# Side-chain replacements in a minibinder against a bacterial amidase

An arginine holds out its long, positively charged side chain from a surface loop of the target, a bacterial N-acetylmuramoyl-L-alanine amidase. Enzymes of this kind cleave cell-wall peptidoglycan. The surrounding site consists of loops bearing two tyrosines, together with a helical stretch and a tryptophan.

Target sequence: MRKIDYIVVHCTGTYPYATVEGMKMHWKSLGWKNPGYHIVIRTDGSVVRLADNEEITNGVKGYNVKSLHVAYIGGIKRNGRPGCTLTEDQELSLATVLSQWSKKYPDAKIVGHRDLSPDADGDGVIEECEWVKQCPCFNVQDFLKTYNITHHGKD

Starting binder, 63 residues: NEEDREKEFQYYYYQFLQIRDQDDGLSDEELLENFLKYLRYMVKERGEEYYEALKAFIKAKMQ

Computed backbone of the complex, before any changes:
């Protein structure tokens, strides 16, 4: 069993209208053999498994060997700027996934993509840099508290 | 290749139509400009000729 140090929460960095099929086209165009995430959550809350937890996916350069990745489809507002597009159904599904993973990997730290991307902090000049600084476009620690996931830091 | 490019163009056209359906007071031109700007920054593996061709494709489909 892979040692998992991080459970990383993402948005896909897309409009909410993006599809799993479209993301697969994009990953294919990059020459990727593996998907970007283990699980992706559609805007209606449906959960799609993209890779087994023992497989490495391409979620965050430099961290992937010891990480699991879950993403919700979204993160780009209609005006083309990053922002939280998380639907209520996506929230519930995400909470379920994180609850399950926190139990299976109790030593893993649950973080947002932006918490692992320090290089984006000082030199973001363009929209890409702002997206990375914001992904998943909400505070993951507040989310964990709201849904009472992993009691790390409670005691 | 050309078949994959055609599929990508059709996918992006249908995505743009969804953006239009949720119109928040922006013109079609403004929405298309924002969409293409997004693609240039977030799906940056393409050259500028790709995005000009995509723009023309979407405009032709909208007529």
């Amino acid at each position: 069993m892979r040692k998992i140090d991080y459970i990383v929460v993402h948005c896909t960095g897309t409009y909410p209208y993006a599809t799993v099929e479209g993301m697969k086209m994009h990953w294919k165009s990059l020459g990727w053999k593996n998907p970007g995430y283990h699980i992706v959550i559609r805007t209606d809350g449906s959960v799609v498994r993209l890779a087994d937890n023992e497989e490495i996916t391409n979620g965050v350069k430099g961290y992937n060997v010891k990480s699991l990745h879950v993403a919700y489809i979204g993160g780009i507002k209609r005006n083309g700027r990053p922002g939280c597009t998380l639907t209520e159904d996506q929230e519930l599904s995400l909470a379920t996934v994180l609850s399950q993973w926190s139990k299976k990997y109790p030593d893993a730290k649950i973080v947002g993509h932006r918490d692992l991307s320090p290089d984006a902090d000082g030199d973001g000049v363009i929209e890409e840099c702002e997206w990375v600084k914001q992904c998943p476009c909400f505070n993951v620690q507040d989310f964990l508290k709201t849904y009472n996931i992993t009691h790390h830091g409670k005691d | 290749n050309e078949e994959d490019r055609e599929k990508e163009f059709q996918y992006y056209y249908y995505q743009f139509l969804q953006i239009r359906d949720q119109d928040d007071g922006l013109s079609d031109e403004e929405l298309l400009e924002n969409f293409l700007k997004y693609l240039r920054y977030m799906v940056k593996e393409r050259g500028e000729e790709y995005y000009e061709a995509l723009k023309a494709f979407i405009k032709a489909k909208m007529q």

All structures and outcomes here are computed rather than measured, with designs judged at the predicted interface. Each mutant is made from, and compared with, the best design so far, called the incumbent. Replacements are always in the binder.

## Asp4 to Leu and Asp24 to Glu

With Asp4 to Leu and Asp24 to Glu, predicted affinity increases over the starting design. Position 4, in the first helix, makes no steady contact before or after. In the binder's loop, Asp24 has a salt bridge to target Arg78 that Glu24 loses. Elsewhere, binder Arg46 gains contact with target Ser29, while binder Tyr38 and Met42 lose their contacts with target Gly13. These changes do not readily explain the gain. Both replacements are carried forward.

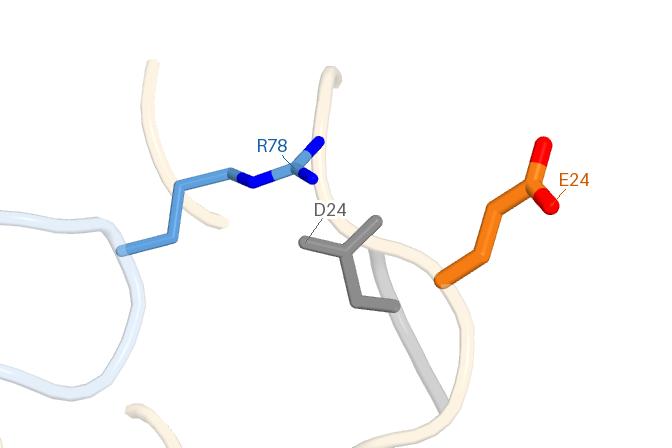
Asp24 to Glu beside target Arg78, with the old side chain gray, the new one orange and target residues blue. In every panel, a dashed line is a polar contact in that particular model; the description keeps to bonds found in a majority of the models.

## Glu8 to Lys, Tyr11 to Glu, Tyr12 to Met and Tyr38 to Trp

Together, Glu8 to Lys, Tyr11 to Glu, Tyr12 to Met and Tyr38 to Trp sharply reduce predicted affinity. The mutant cannot be placed reliably on the target. In the incumbent, Glu8 and Tyr12 only graze the target, while Tyr38 lies against target Thr14, Tyr15 and Ile76. Binder Tyr11 covers target Thr19, Gly22 and Met25 and hydrogen-bonds to the Thr19 backbone. Exchanging that ring for a charge is a plausible cause, though it is not tested alone.

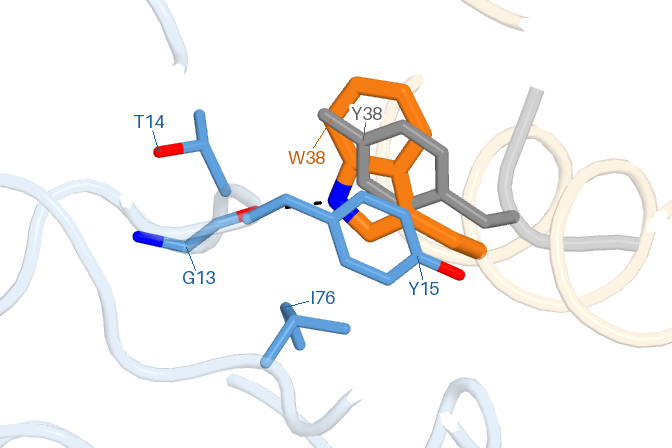
Tyr38 to Trp with target Gly13, Thr14, Tyr15 and Ile76.

## Leu31 to Ala, Tyr41 to Asn, Lys44 to Ala and Arg46 to Gln

The combination of Leu31 to Ala, Tyr41 to Asn, Lys44 to Ala and Arg46 to Gln seems to hurt binding badly in the model. No dependable complex emerges. All four positions lie in the second helix. In the incumbent, Leu31 brushes target Arg78, Tyr41 meets Glu128 and hydrogen-bonds to Trp131, Lys44 forms a salt bridge with Glu128, and Arg46 touches Ser29. Every side chain is shortened at once, so the loss cannot be apportioned.

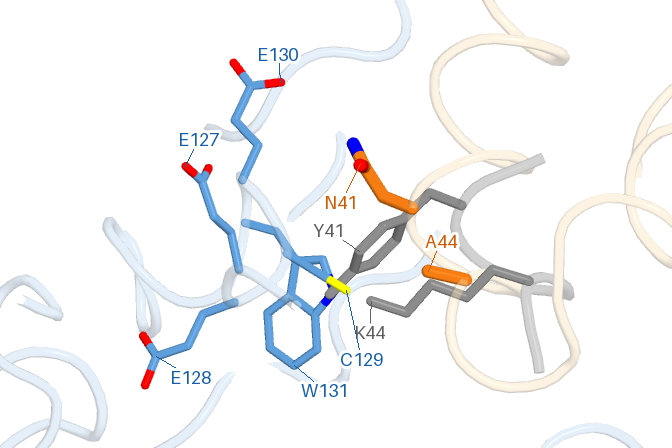
Tyr41 to Asn and Lys44 to Ala beside target residues Glu127 through Trp131.

## Asp23 to Glu

The predicted effect of Asp23 to Glu on affinity is strongly detrimental. Asp23, in the binder's loop, rests against target Arg78, whereas the mutant has no trustworthy placement. Glutamate keeps the charge and adds just one methylene group, so the contact offers little explanation for so large a loss.

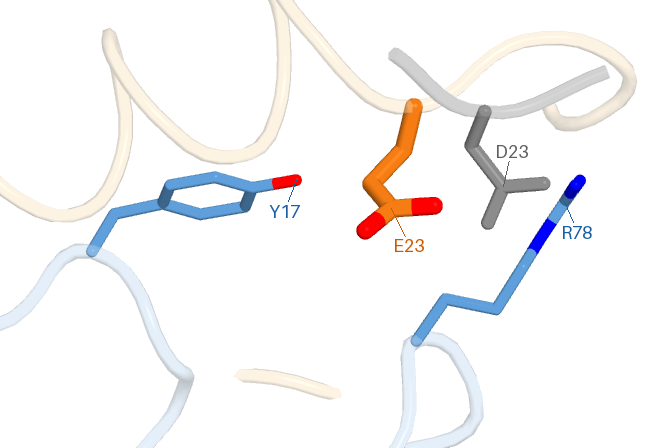
Asp23 to Glu with target Tyr17 and Arg78.

## Glu8 to Leu

Introduced into the first helix, Glu8 to Leu leaves predicted affinity essentially conserved. Glu8 skims target Met25 and Ser29, while leucine settles against Met25, and binder Leu4 now reaches Met25, Lys28 and Ser29. However, binder Gln22 loses its backbone hydrogen bond to target Arg78, and binder Arg46 leaves Ser29. Gains and losses may cancel. The incumbent stays.

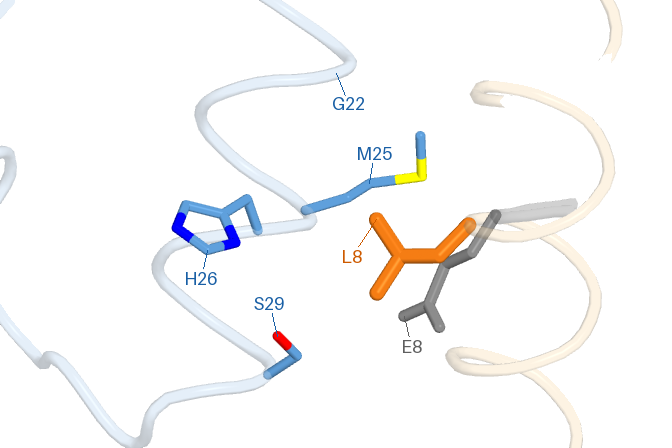
Glu8 to Leu facing target Gly22, Met25, His26 and Ser29.

## Arg46 to Asn

With Arg46 to Asn, predicted affinity falls far below the incumbent's. Arg46 reaches from the second helix to target Ser29, and with asparagine the binder's position becomes uncertain. The preceding mutant loses that contact without net harm, so it is an incomplete explanation. Asparagine's weaker preference for helices might contribute.

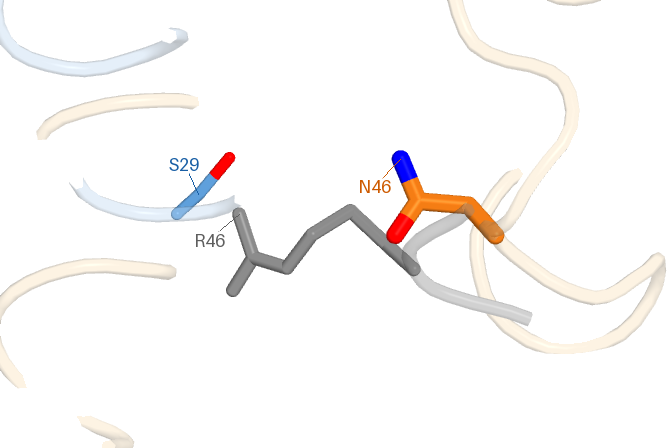
Arg46 to Asn near target Ser29.

## Asp23 to Phe, Phe35 to Val, Tyr41 to Phe and Glu45 to Pro

Combining Asp23 to Phe, Phe35 to Val, Tyr41 to Phe and Glu45 to Pro greatly reduces predicted affinity. The model finds no convincing arrangement. In the incumbent, Asp23 meets target Arg78, Phe35 meets Tyr15, Tyr41 meets Glu128 and Trp131, and Glu45 meets Leu30. Proline lacks a backbone NH and may disturb the second helix, while valine offers less surface than phenylalanine. Neither suspicion is isolated.

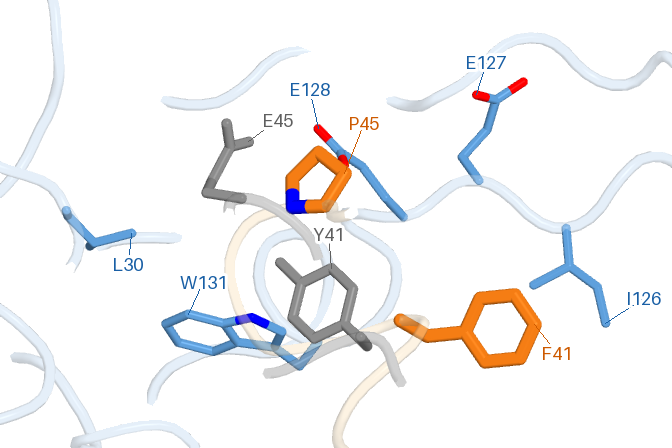
Tyr41 to Phe and Glu45 to Pro with target Leu30, Ile126, Glu127, Glu128 and Trp131.

## Gln15 to Met, Phe35 to Ile, Tyr41 to Lys and Arg46 to Tyr

Gln15 to Met, Phe35 to Ile, Tyr41 to Lys and Arg46 to Tyr together appear very harmful to modelled binding. The partners settle into no reliable complex. Binder Gln15 normally touches target Ala18, and the other three positions meet target Tyr15, Trp131 and Ser29, respectively. Lysine might seem suited to the nearby target Glu128, but any benefit is hidden in a mutant that gives up two rings facing aromatic partners.

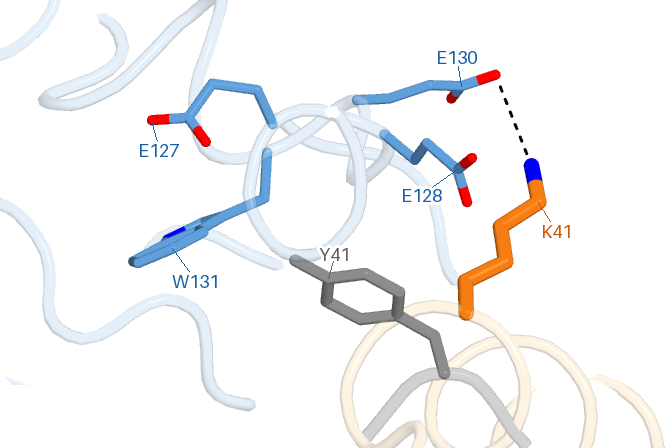
Tyr41 to Lys with target Glu127, Glu128, Glu130 and Trp131.

## Lys7 to Ala, Gln15 to Met, Leu26 to Glu and Tyr38 to Trp

The expected effect of Lys7 to Ala, Gln15 to Met, Leu26 to Glu and Tyr38 to Trp on affinity is beneficial. Position 7 still only grazes target Met25. Binder Met15 keeps contact with target Ala18 and adds Tyr15, a suitable partner for a flexible nonpolar chain. In the loop, Glu26 forms a salt bridge with target Arg78, where leucine had no steady contact. Trp38 retains the tyrosine's contacts and adds a hydrogen bond to the target Gly13 backbone.

Elsewhere, binder Leu4 and Glu8 engage target Met25 and Met42 regains Gly13, while Arg46 leaves Ser29. No single replacement can take the credit, and all four enter the incumbent. Met15 and Trp38 have each appeared in a poor mutant, which shows how little a combination reveals about its members.

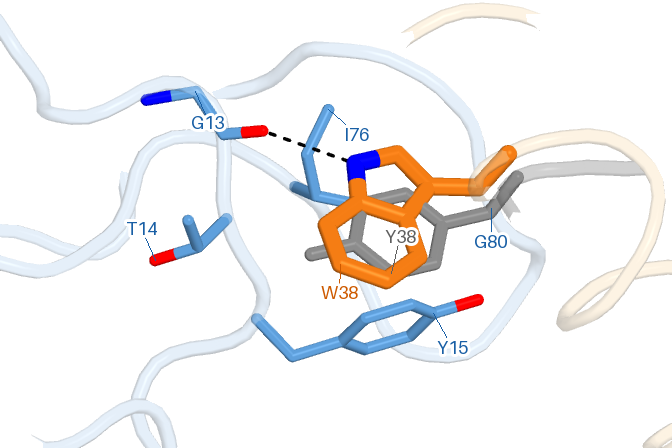
Tyr38 to Trp among target Gly13, Thr14, Tyr15, Ile76 and Gly80.

## Glu24 to Lys

Glu24 to Lys gives a predicted affinity that is about unchanged. In the present incumbent, this loop glutamate lies against target Arg78, and lysine keeps only a glancing contact. Tolerance of the charge reversal suggests that position 24 contributes little, perhaps because binder Glu26 already pairs with the arginine. Glu24 stays.

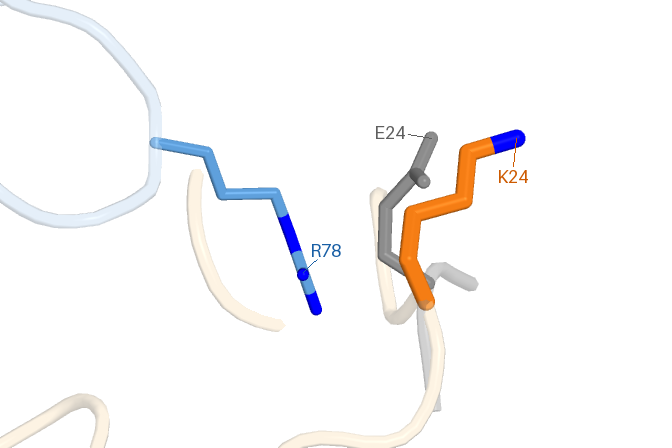
Glu24 to Lys beside target Arg78.

## Gln18 to Met, Asp23 to Ser, Tyr41 to Met and Lys44 to Leu

For the mutant carrying Gln18 to Met, Asp23 to Ser, Tyr41 to Met and Lys44 to Leu, computed affinity is far lower than the incumbent's. Its placement is unresolved. Beforehand, binder Gln18 touches target Tyr17, Asp23 grazes Arg78, and Lys44 has no steady partner. Binder Tyr41 lies against target Trp131 and hydrogen-bonds to the backbone of Glu128 and Glu130. Methionine offers neither ring nor hydroxyl, but the other replacements may also be responsible.

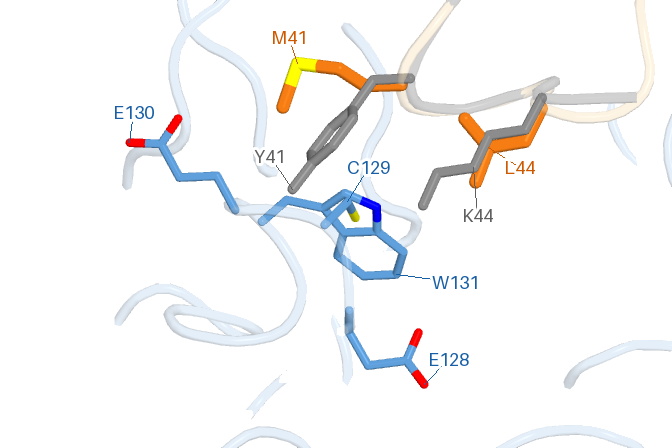
Tyr41 to Met and Lys44 to Leu, laid onto the earlier design's pose, with target residues Glu128 through Trp131.

## Tyr41 to Phe

The Tyr41 to Phe replacement is roughly neutral for predicted affinity. The backbone hydrogen bonds disappear with the hydroxyl, and the ring exchanges target Trp131 for Glu127. Meanwhile, binder Glu24 gains a salt bridge to target Arg78. The hydroxyl thus appears dispensable here, although the new bridge may mask a cost. Tyr41 is retained.

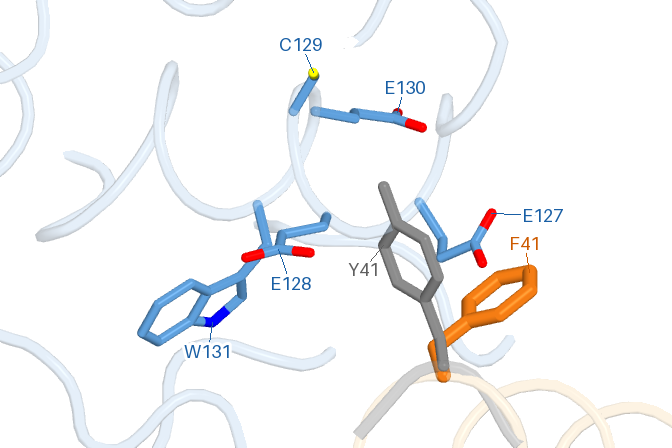
Tyr41 to Phe beside target residues Glu127 through Trp131.

## Glu45 to Arg

Glu45 to Arg seems to hurt predicted binding. Glu45, in the second helix, only brushes target Ser29 and Leu30, whereas arginine lies against Leu30. The closer contact does not explain the decline. Adding positive charge between binder Lys44 and Arg46 may be unfavorable. Glu45 stays.

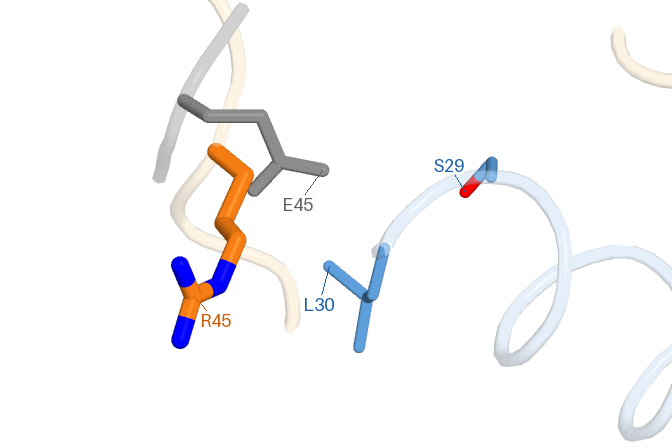
Glu45 to Arg near target Ser29 and Leu30.

## Gln22 to Ile and Trp38 to His

The computed effect of Gln22 to Ile with Trp38 to His on affinity is severely detrimental. No credible binding arrangement remains. In the incumbent, Gln22 ends the first helix, touching target Tyr17 and hydrogen-bonding through its backbone to Arg78. Trp38 spans target Gly13, Thr14, Tyr15 and Ile76. The smaller, more polar histidine may cover this patch poorly, but isoleucine could share the blame.

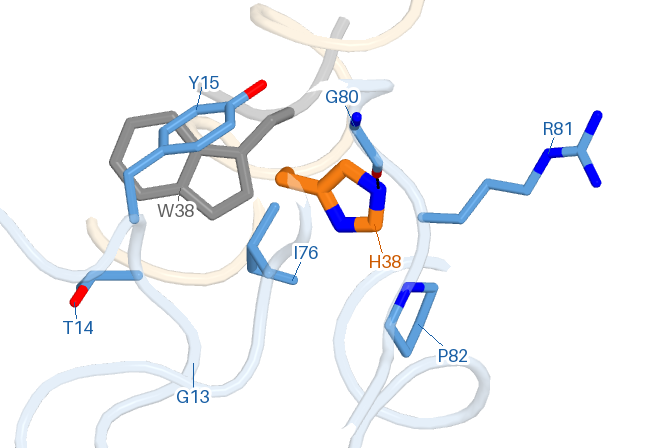
Trp38 to His with target Gly13, Thr14, Tyr15, Ile76, Gly80, Arg81 and Pro82.

## Asp23 to Glu in a different background

Introduced into the present incumbent, Asp23 to Glu leaves predicted affinity about the same. Aspartate now only skims target Arg78, and the longer glutamate rests against it. The earlier large loss does not recur, suggesting dependence on the surrounding sequence or fragility in the earlier prediction. Asp23 is kept.

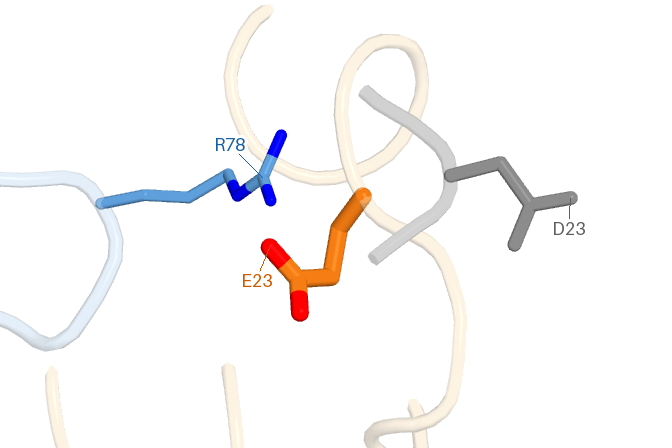
Asp23 to Glu beside target Arg78.

## Trp38 to Thr

With Trp38 to Thr, predicted affinity decreases relative to the incumbent. Threonine hydrogen-bonds to target Tyr15 and touches Gly80, but gives up Thr14, Ile76 and the bond to the Gly13 backbone. Binder Met42 shifts from target Gly13 to Thr14 and Tyr15, and binder Asn34 loses target Asn79. A small polar group apparently cannot stand in for a broad ring here. Trp38 stays.

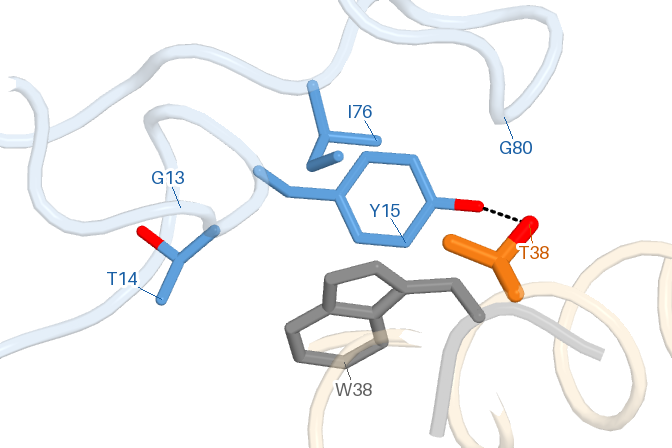
Trp38 to Thr among target Gly13, Thr14, Tyr15, Ile76 and Gly80.

## Met42 to Tyr

The Met42 to Tyr replacement enhances predicted affinity. From the second helix, methionine touches target Gly13 and Trp131, whereas tyrosine meets Thr14 and His26. Its rigid ring may better fill the space between the target's loop and helix. Tyr42 joins the incumbent.

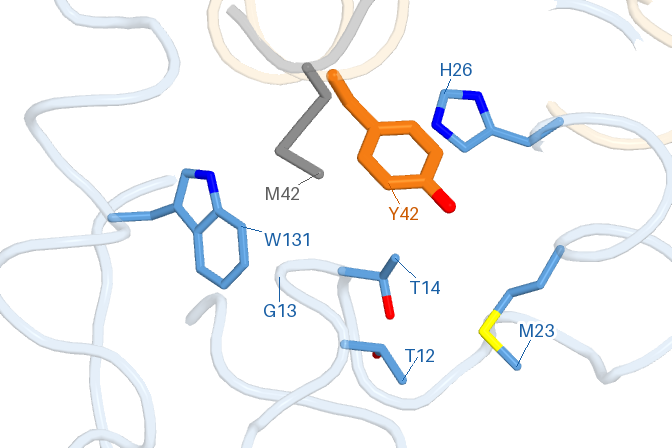
Met42 to Tyr with target Thr12, Gly13, Thr14, Met23, His26 and Trp131.

## Glu8 to Leu in a different background

Glu8 to Leu now seems to help modelled binding. Glutamate touches target Met25, while leucine contacts both Met25 and His26. Binder Leu4 adds target Lys28 and Ser29, and binder Ala7 closes on Met25. Unlike the earlier, neutral attempt, this one sacrifices no contacts elsewhere, which may let the nonpolar packing pay off. Leu8 is carried forward.

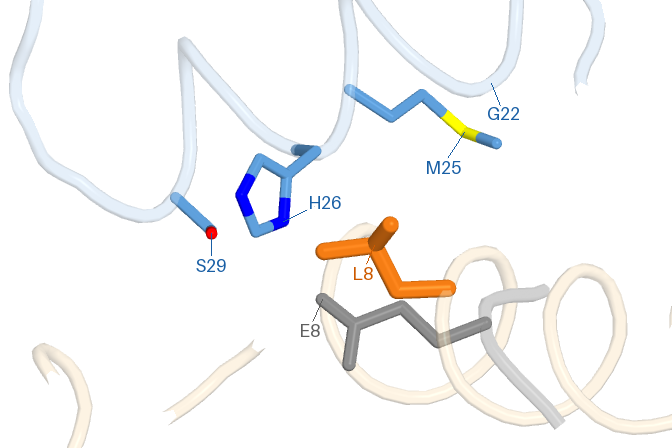
Glu8 to Leu facing target Gly22, Met25, His26 and Ser29.

## The resulting design

This mutant is the best overall, with a confidently modelled interface and predicted binding far better than the starting design's.

Final sequence: NEELREALFQYYYYMFLQIRDQDEGESDEELLENFLKWLRYYVKERGEEYYEALKAFIKAKMQ

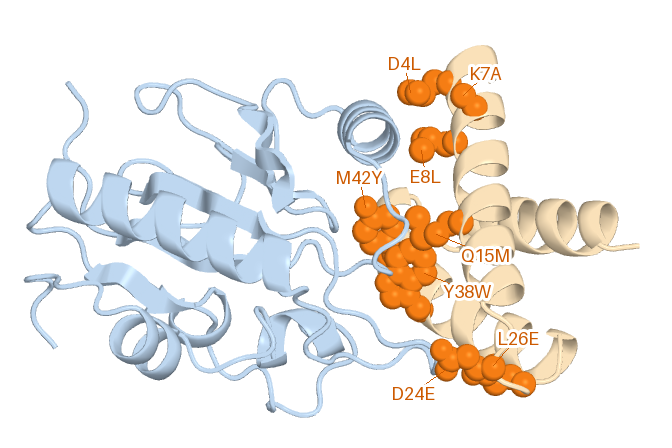
The whole final complex, with the target pale blue, the binder pale orange and side chains that differ from the start as orange spheres.

## What this target wants from a binder

Along the binder's first helix, the predictions favor nonpolar side chains. Leu4, Ala7 and Leu8 gather around target Met25, Tyr11 adds a ring and a hydrogen bond to the target Thr19 backbone, and Met15 and Ile19 meet target Tyr15. Of these, only Leu8 is tested alone, and its benefit depends on the background.

In the second helix, the predictions favor large aromatics: Trp38 across target Gly13, Thr14, Tyr15 and Ile76, and Tyr42 between target Thr14 and His26. Binder Phe35 also meets target Tyr15, although its importance is never isolated. Position 41 accepts tyrosine or phenylalanine, and Arg46, which finally contacts target Ser29 and Leu30, is best retained. Target Arg78 pairs with binder Glu24 and Glu26, but the negative charge at 24 appears optional.

The predictions argue against threonine at 38, arginine at 45 and asparagine at 46. More tentatively, they discourage proline in the second helix and the loss of rings at 11, 35 and 41, changes seen only in combinations.